The binder covered a surface of the PEGA domain protein from Thermaceae made of β-strands and their connecting loops, where valine, leucine and isoleucine side chains lay among charged ones. The binder itself was a 77-residue miniprotein with three helices and one strand. Every structure here was modeled, so each effect on binding should be read as a prediction rather than a measurement.

Target sequence: MLLGGLGLWWRGRAPDPARPTLYPVEFRLEPPGPRASVAVLEAPEGSQMPVGVELAEVPGVVVFDRPGVYRIRVRVPGRVPVESLIEVPSPGGVSIHLR

Starting binder: SARAFAELLRRRLERALERADDDDDARAAREAFDEFLAFRAGSDHESIVIHPPEGGPHRREYLRRALDIVEAYLAAQ

This is the structural model for those sequences.
């Protein structure tokens, strides 16, 4: 009786395709101040992140779809936008310092 | 001058790439690169400096991309 149960459980559930790994990255503003925005300008090969559009507010979290090095643009109201590189995953987050 | 800063930064990035496993050199290069980006943005009064945490498994790619950006800047001067 028990030996037949393996086939039943196996047939009752298809194997899931590999789930895509997602990489949440926290963006912080220091000191706290007006909300800023982040856009991706360049992404690693295979990424489907939107390019050239404001994706998120800072402080906040952006979810990246691939590991690697991204070029981003940070826009703070009243300031010249700054481009930078970030590495994903970034479990410690990204700090944006206003000077 | 911006060119002098960029030339010093290029040399620092090149050294960090040659010594890819030296965490102190890589951190210093990344911090200098962040300051260069703020300086290049041209804000006389205010700047944005982005400090990602210490590098991880993509450190060499980061440093190479940073060097490419600095070299493109220098070529445009």
């Amino acid at each position: 009786m028990l030996l037949g149960g393996l086939g039943l459980w196996w047939r009752g559930r298809a194997p899931d395709p590999a789930r895509p790994t997602l990489y949440p990255v926290e963006f912080r503003l220091e000191p706290p101040g007006p909300r800023a925005s982040v856009a991706v300008l360049e992404a690693p090969e295979g990424s489907q992140m939107p390019v050239g559009v404001e994706l998120a507010e800072v402080p906040g979290v952006v979810v990246f779809d691939r590991p690697g090095v991204y070029r981003i643009r940070v826009r703070v109201p009243g300031r010249v936008p700054v481009e930078s590189l970030i590495e994903v995953p970034s479990p410690g987050g990204v700090s944006i310092h206003l000077r | 001058s911006a060119r002098a800063f960029a030339e010093l930064l290029r040399r620092r990035l090149e050294r960090a790439l040659e010594r890819a496993d030296d965490d102190d050199d890589a951190r210093a290069a990344r911090e200098a690169f962040d300051e260069f980006l703020a300086f290049r943005a041209g804000s006389d009064h205010e700047s944005i400096v982005i400090h990602p945490p210490e590098g991880g498994p993509h450190r060499r790619e980061y440093l190479r991309r940073a060097l490419d950006i600095v070299e493109a800047y220098l070529a445009a001067q």

At the outset, the binder's strand paired through its backbone with the target's Ser95, His97 and Arg99. The following loop passed the target's Glu87, and helices 2 and 3 rested on its Leu85. Each variant was compared with the parent sequence, meaning the best design up to that point.

## Variant 1: H58G

With H58G, predicted affinity fell sharply. The binder's His58, in the loop before helix 3, had packed against the target's Pro67, Gly68 and Glu87 and made a backbone hydrogen bond to Glu87. The glycine variant could not be placed reliably on the target, perhaps because the ring had anchored this loop.

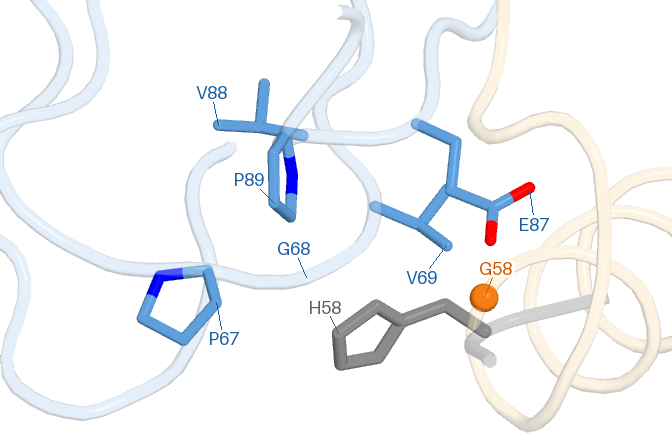
H58G, laid onto the parent's pose near target Pro67, Gly68 and Glu87, with the old side chain gray, the new one orange and target residues blue. These views use one predicted model apiece and draw its polar contacts as dashes; the text goes by what most predictions agree on, which may be fewer bonds.

## Variant 2: L8R

L8R lowered predicted affinity. Neither leucine nor arginine at this helix 1 position made a stable contact with the target. Elsewhere, the binder's Glu35 lost its salt bridge to target Arg99, and its Leu37 left target Ser84. A charge replacing a hydrophobic side chain may have disturbed the binder's own packing.

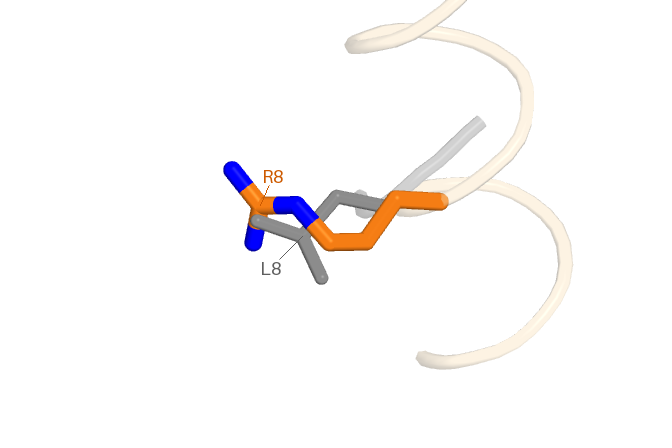
L8R, with no target residue near enough to draw.

## Variant 3: I50F

Predicted affinity stayed about level with I50F. On the binder's strand, Ile50 had rested on the target's Val74 and Ser84; phenylalanine kept both and also reached Ile72, Val94 and Ile96. This largely hydrophobic patch apparently had room for a ring, but the wider contact brought no advantage, and the mutation was not kept.

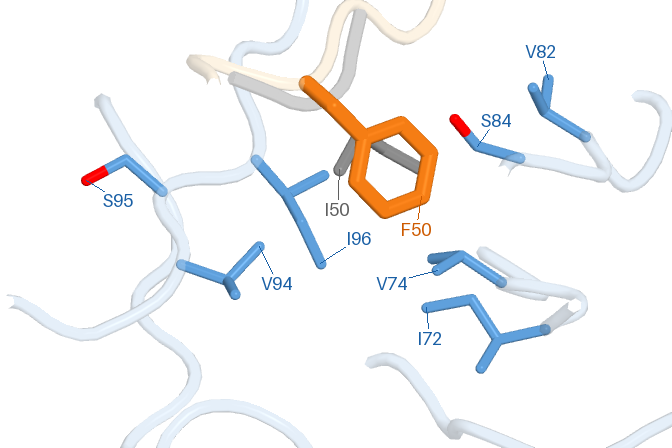
I50F among target Ile72, Val74, Ser84, Val94 and Ile96.

## Variant 4: E54V

E54V raised predicted affinity and entered the parent sequence. This binder loop position had no lasting target contact before or after, but the binder's Ile48 gained packing against target Val74 and Ile96. Valine may have altered the loop so that the strand sat better, although that link was only an inference.

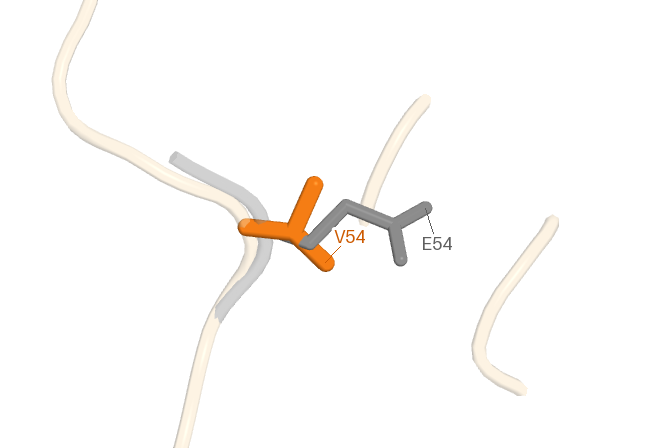
E54V, with no target residue within drawing range.

## Variant 5: R30Y

R30Y brought a steep fall in predicted affinity. The binder's Arg30, in helix 2, had formed a salt bridge with target Glu87 in the starting design but had no consistent contact in the current parent. Tyrosine only grazed Glu87. The binder also lost its Glu35 salt bridge and the packing of Ile48 on target Val76 and Arg79, suggesting an indirect disturbance.

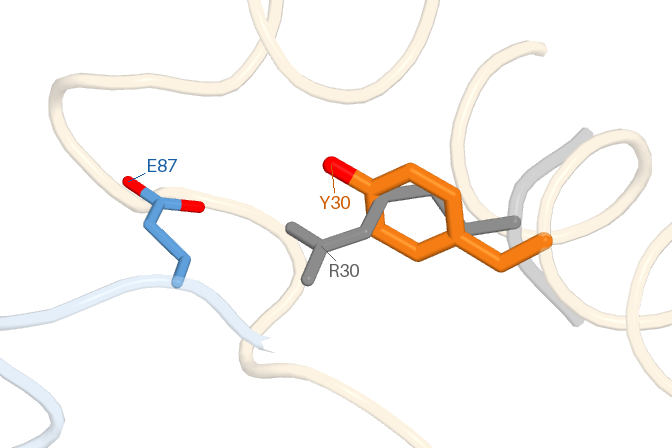
R30Y beside target Glu87.

## Variant 6: A66G

Predicted affinity dropped greatly with A66G. The binder's Ala66, in helix 3, had merely brushed target Leu85, yet the variant gave no trustworthy model of the complex. Glycine tends to destabilize helices, a likelier cause than the loss of so light a contact.

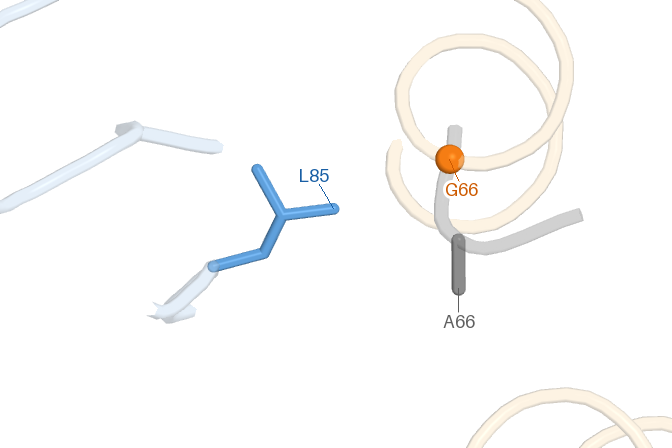
A66G near target Leu85.

## Variant 7: G55P+R65L

For G55P+R65L, predicted affinity fell far below the parent's. In helix 3, the binder's Arg65 had formed a salt bridge with target Glu42 and lain against Leu85. Leucine packed on the target's Val69 and Leu85 but could not pair with the acid. In the binder's loop, proline lost Gly55's faint contact with target Glu87. Either mutation could have been responsible.

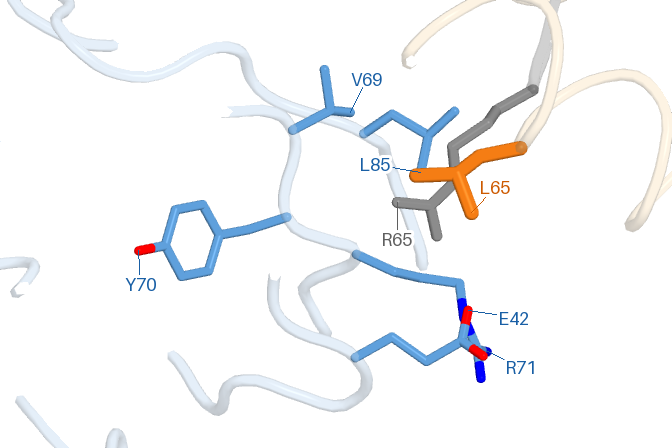
R65L among target Glu42, Val69, Arg71 and Leu85.

## Variant 8: R59Q

A fall in predicted affinity followed R59Q. The binder's Arg59, early in helix 3, had only skimmed target Glu87, whereas glutamine made a backbone hydrogen bond to it. However, the binder's Ile48 lost target Ile96, and its Ile50 lost target Val74 and Val82. Weaker strand packing, or the missing positive charge near Glu87, may have outweighed the new bond.

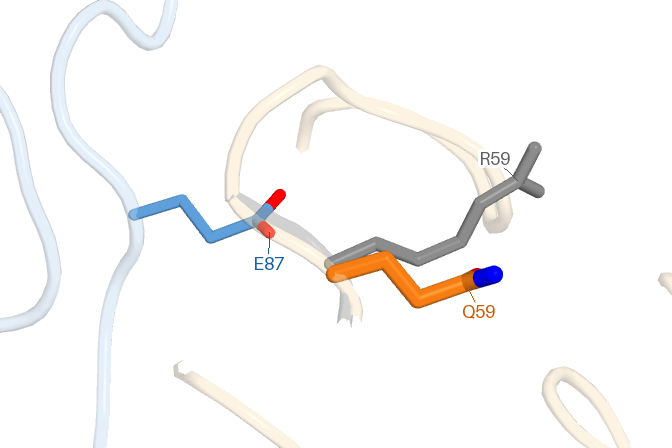
R59Q next to target Glu87.

## Variant 9: A41M+E61D

A41M+E61D cut predicted affinity heavily. The binder's Ala41, in helix 2, had packed on target Val82, while the longer methionine lay against Glu83 instead. In helix 3, aspartate kept Glu61's contact with target Val69. The binder's Glu35 salt bridge and some Ile48 packing disappeared, but neither mutation could be blamed alone.

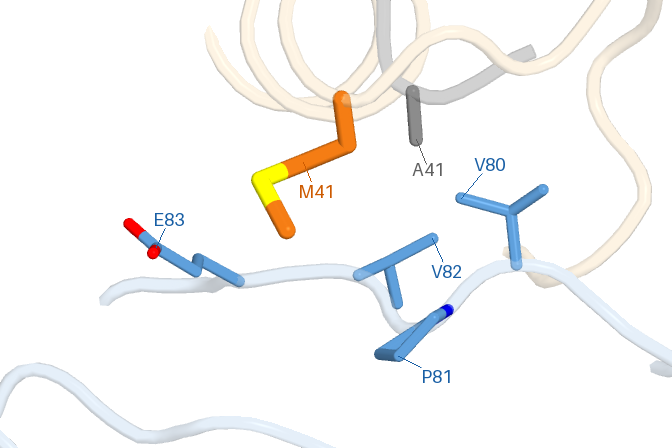
A41M by target Val82 and Glu83.

## Variant 10: F33I

Under F33I, predicted affinity fell. The ring of the binder's Phe33 had reached from helix 2 to target Leu85, and the shorter isoleucine found no regular partner. The binder's Arg40 gained a salt bridge with target Glu83 but also approached the like-charged Arg71, while Glu35 and Ile48 of the binder lost contacts. Covering Leu85 from here seemed to require reach as well as hydrophobicity.

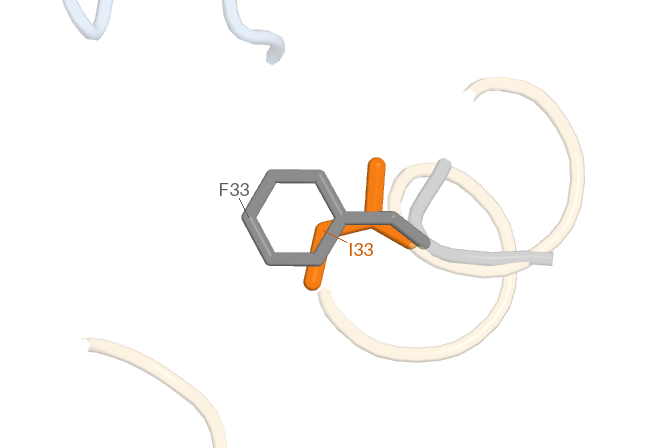
F33I, with the old binder laid onto the new pose and no target residue close enough to show.

## Variant 11: R65Q

R65Q sent predicted affinity steeply down. Glutamine packed on target Val69 but lost the Glu42 salt bridge and the Leu85 contact. Removing the binder's positive charge from the vicinity of target Arg71 evidently did not compensate. Both replacements for Arg65 lacked the salt bridge, which suggested that it mattered, although only this one was tested alone.

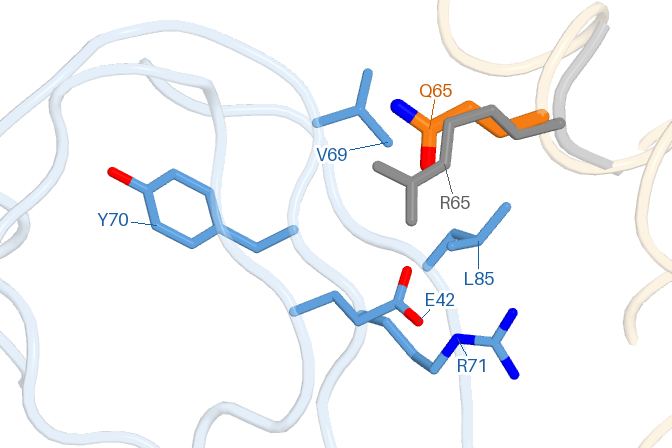
R65Q among target Glu42, Val69, Arg71 and Leu85.

## Variant 12: A41P+S47V

Predicted affinity fell a long way with A41P+S47V. Proline, a poor fit for most helical positions, lost the contact between binder Ala41 and target Val82. On the strand, Ser47 had made backbone hydrogen bonds with the target's Arg79 and Arg99; valine instead packed on its Val74, Val76 and Val82. The binder shifted, and its Ile48 now paired with target His97, suggesting that the strand had slipped out of register. The two mutations' effects could not be separated.

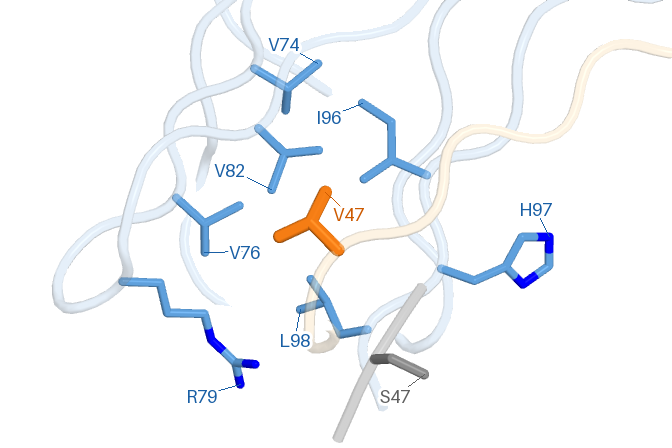
S47V near target Val74, Val76 and Val82, with the old binder laid onto the new pose.

## Variant 13: A41R+H51F

A41R+H51F caused a large fall in predicted affinity. Arginine still touched target Val82, and phenylalanine on the strand preserved His51's backbone pairing with target Ser95 and packing on His97. Contacts at the mutated sites therefore did not explain the result, although the binder's Ile48 and Ile50 both lost hydrophobic partners.

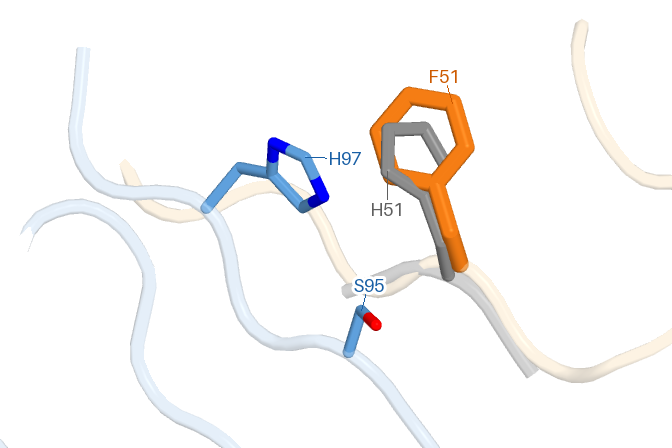
H51F beside target Ser95 and His97.

## Variant 14: P52A

Predicted affinity rose with P52A, which joined E54V in the parent sequence. Just beyond the binder's strand, Pro52 had packed on target Ile86; alanine only lightly touched Ile86 and Val94, and neighboring binder residues lost contacts too. The contacts did not account for the gain, though removing proline's ring may have relaxed the backbone.

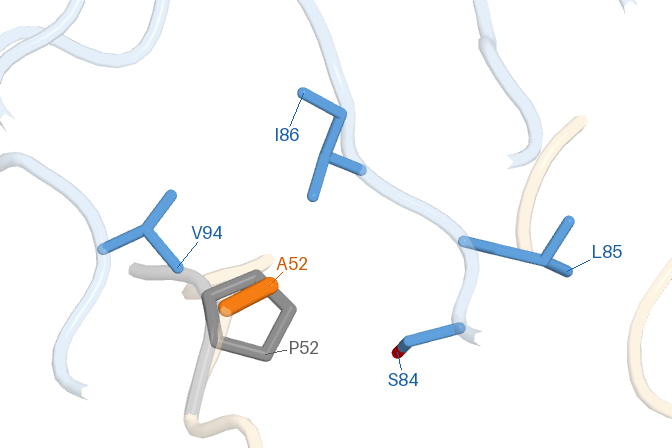
P52A near target Ile86 and Val94.

## Variant 15: H58R

With H58R, predicted affinity plunged. Arginine retained the packing on target Gly68 and Glu87 and the backbone hydrogen bond, but lost Pro67. Together with the glycine result, this suggested that histidine's compact ring fitted here in a way that a long, flexible side chain could not.

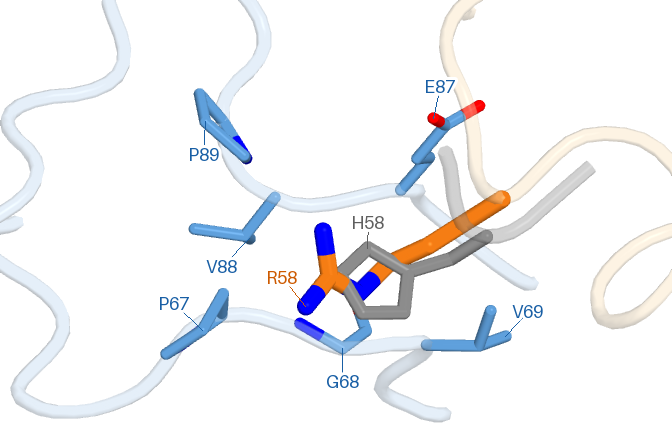
H58R by target Pro67, Gly68 and Glu87.

## Variant 16: D25L+S43A

D25L+S43A lifted predicted affinity, and both mutations passed into the parent sequence. Neither binder position, 25 in helix 2 or 43 in a loop, held a persistent target contact before or after. An effect on the binder's own fold was plausible, but the contacts offered no explanation, and neither mutation could be credited separately.

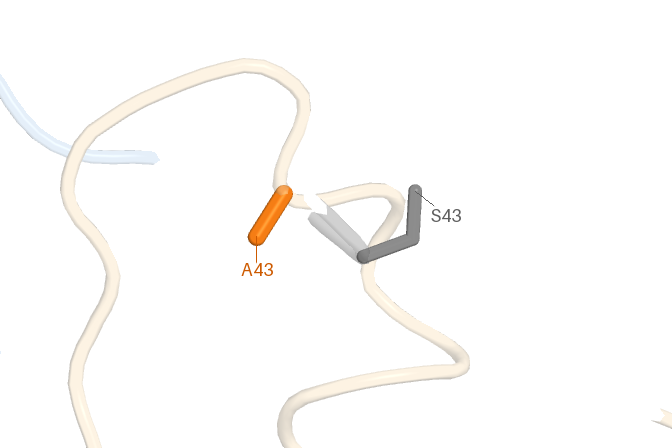
S43A, with no target residue near enough to appear.

## Variant 17: P53S+Y62L

P53S+Y62L left predicted affinity essentially unchanged and was not retained. In the binder's loop, serine touched the target as lightly as proline had. In helix 3, Tyr62 had covered target Val69, Leu85 and Ile86, whereas leucine contacted Ile86 and Glu87. New hydrogen bonds from the binder's Arg30 and His51 may have offset the lost packing.

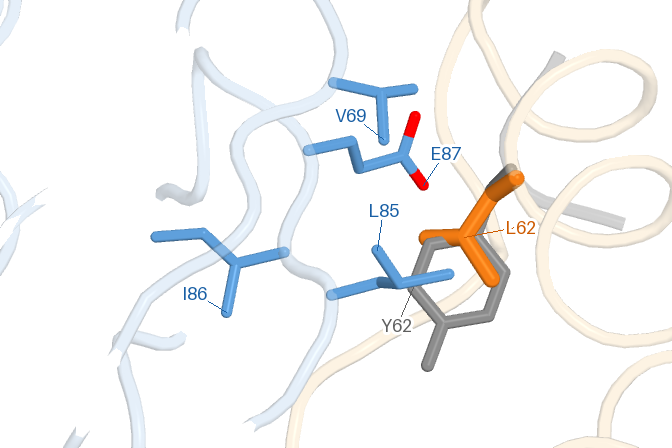
Y62L among target Val69, Leu85, Ile86 and Glu87.

## Variant 18: A41S+I50Q

Predicted affinity fell markedly with A41S+I50Q. Serine packed on target Val82, which alanine had only brushed in this parent. Glutamine abandoned Ile50's contacts with target Val74, Val82 and Ser84, hydrogen bonding to Ser95 and His97 instead, while the binder's Ser47 lost its backbone bonds. A polar side chain probably suited the hydrophobic patch poorly, though A41S may have contributed.

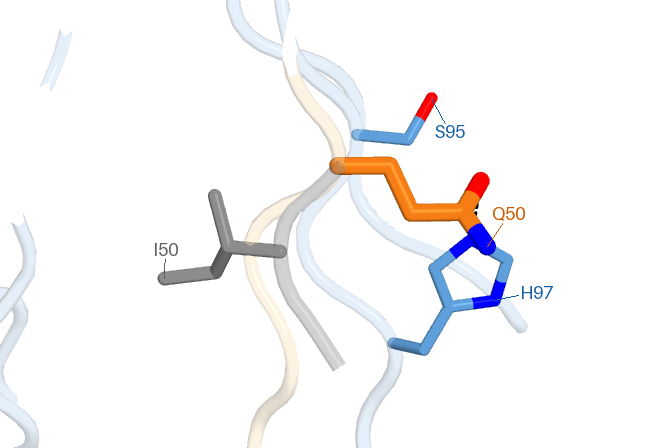
I50Q near target Ser95 and His97, with the old binder laid onto the new pose.

## The final design

The best design was variant 16, carrying D25L+S43A+P52A+E54V. Its predicted affinity stood far above the starting binder's, and its interface was modeled with confidence. Of the mutated positions, only Ala52 contacted the target, packing on Ile86 in the final model.

Final binder: SARAFAELLRRRLERALERADDDDLARAAREAFDEFLAFRAGADHESIVIHAPVGGPHRREYLRRALDIVEAYLAAQ

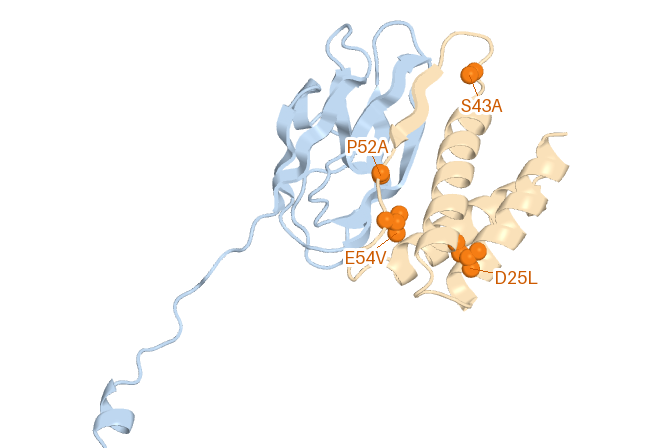
The final complex, with the target pale blue, the binder pale orange and the side chains that differ from the start as orange spheres.

## What the target wanted

The predictions favored a binder strand whose residues 47, 49 and 51 paired with the target's Arg99, His97 and Ser95. Hydrophobic side chains at binder positions 48 and 50 covered the patch around target Val74, Val82 and Ile96, with isoleucine or phenylalanine acceptable at 50.

Beyond the strand, they favored the binder's His58 against target Pro67, Phe33 on target Leu85, and Arg65 paired with target Glu42. Arginine was also preferred at binder positions 30 and 59, near target Glu87. The salt bridge from binder Glu35 to target Arg99 often vanished in poorer variants.

The models argued against glycine at binder positions 58 and 66, a charge at 8 and, less certainly, a polar residue at 50. Every replacement of the binder's Ala41 accompanied a large fall in predicted affinity, though always with a second mutation. The predicted gains came from leaving the main contact residues in place and adjusting positions at or beyond the edge of the interface.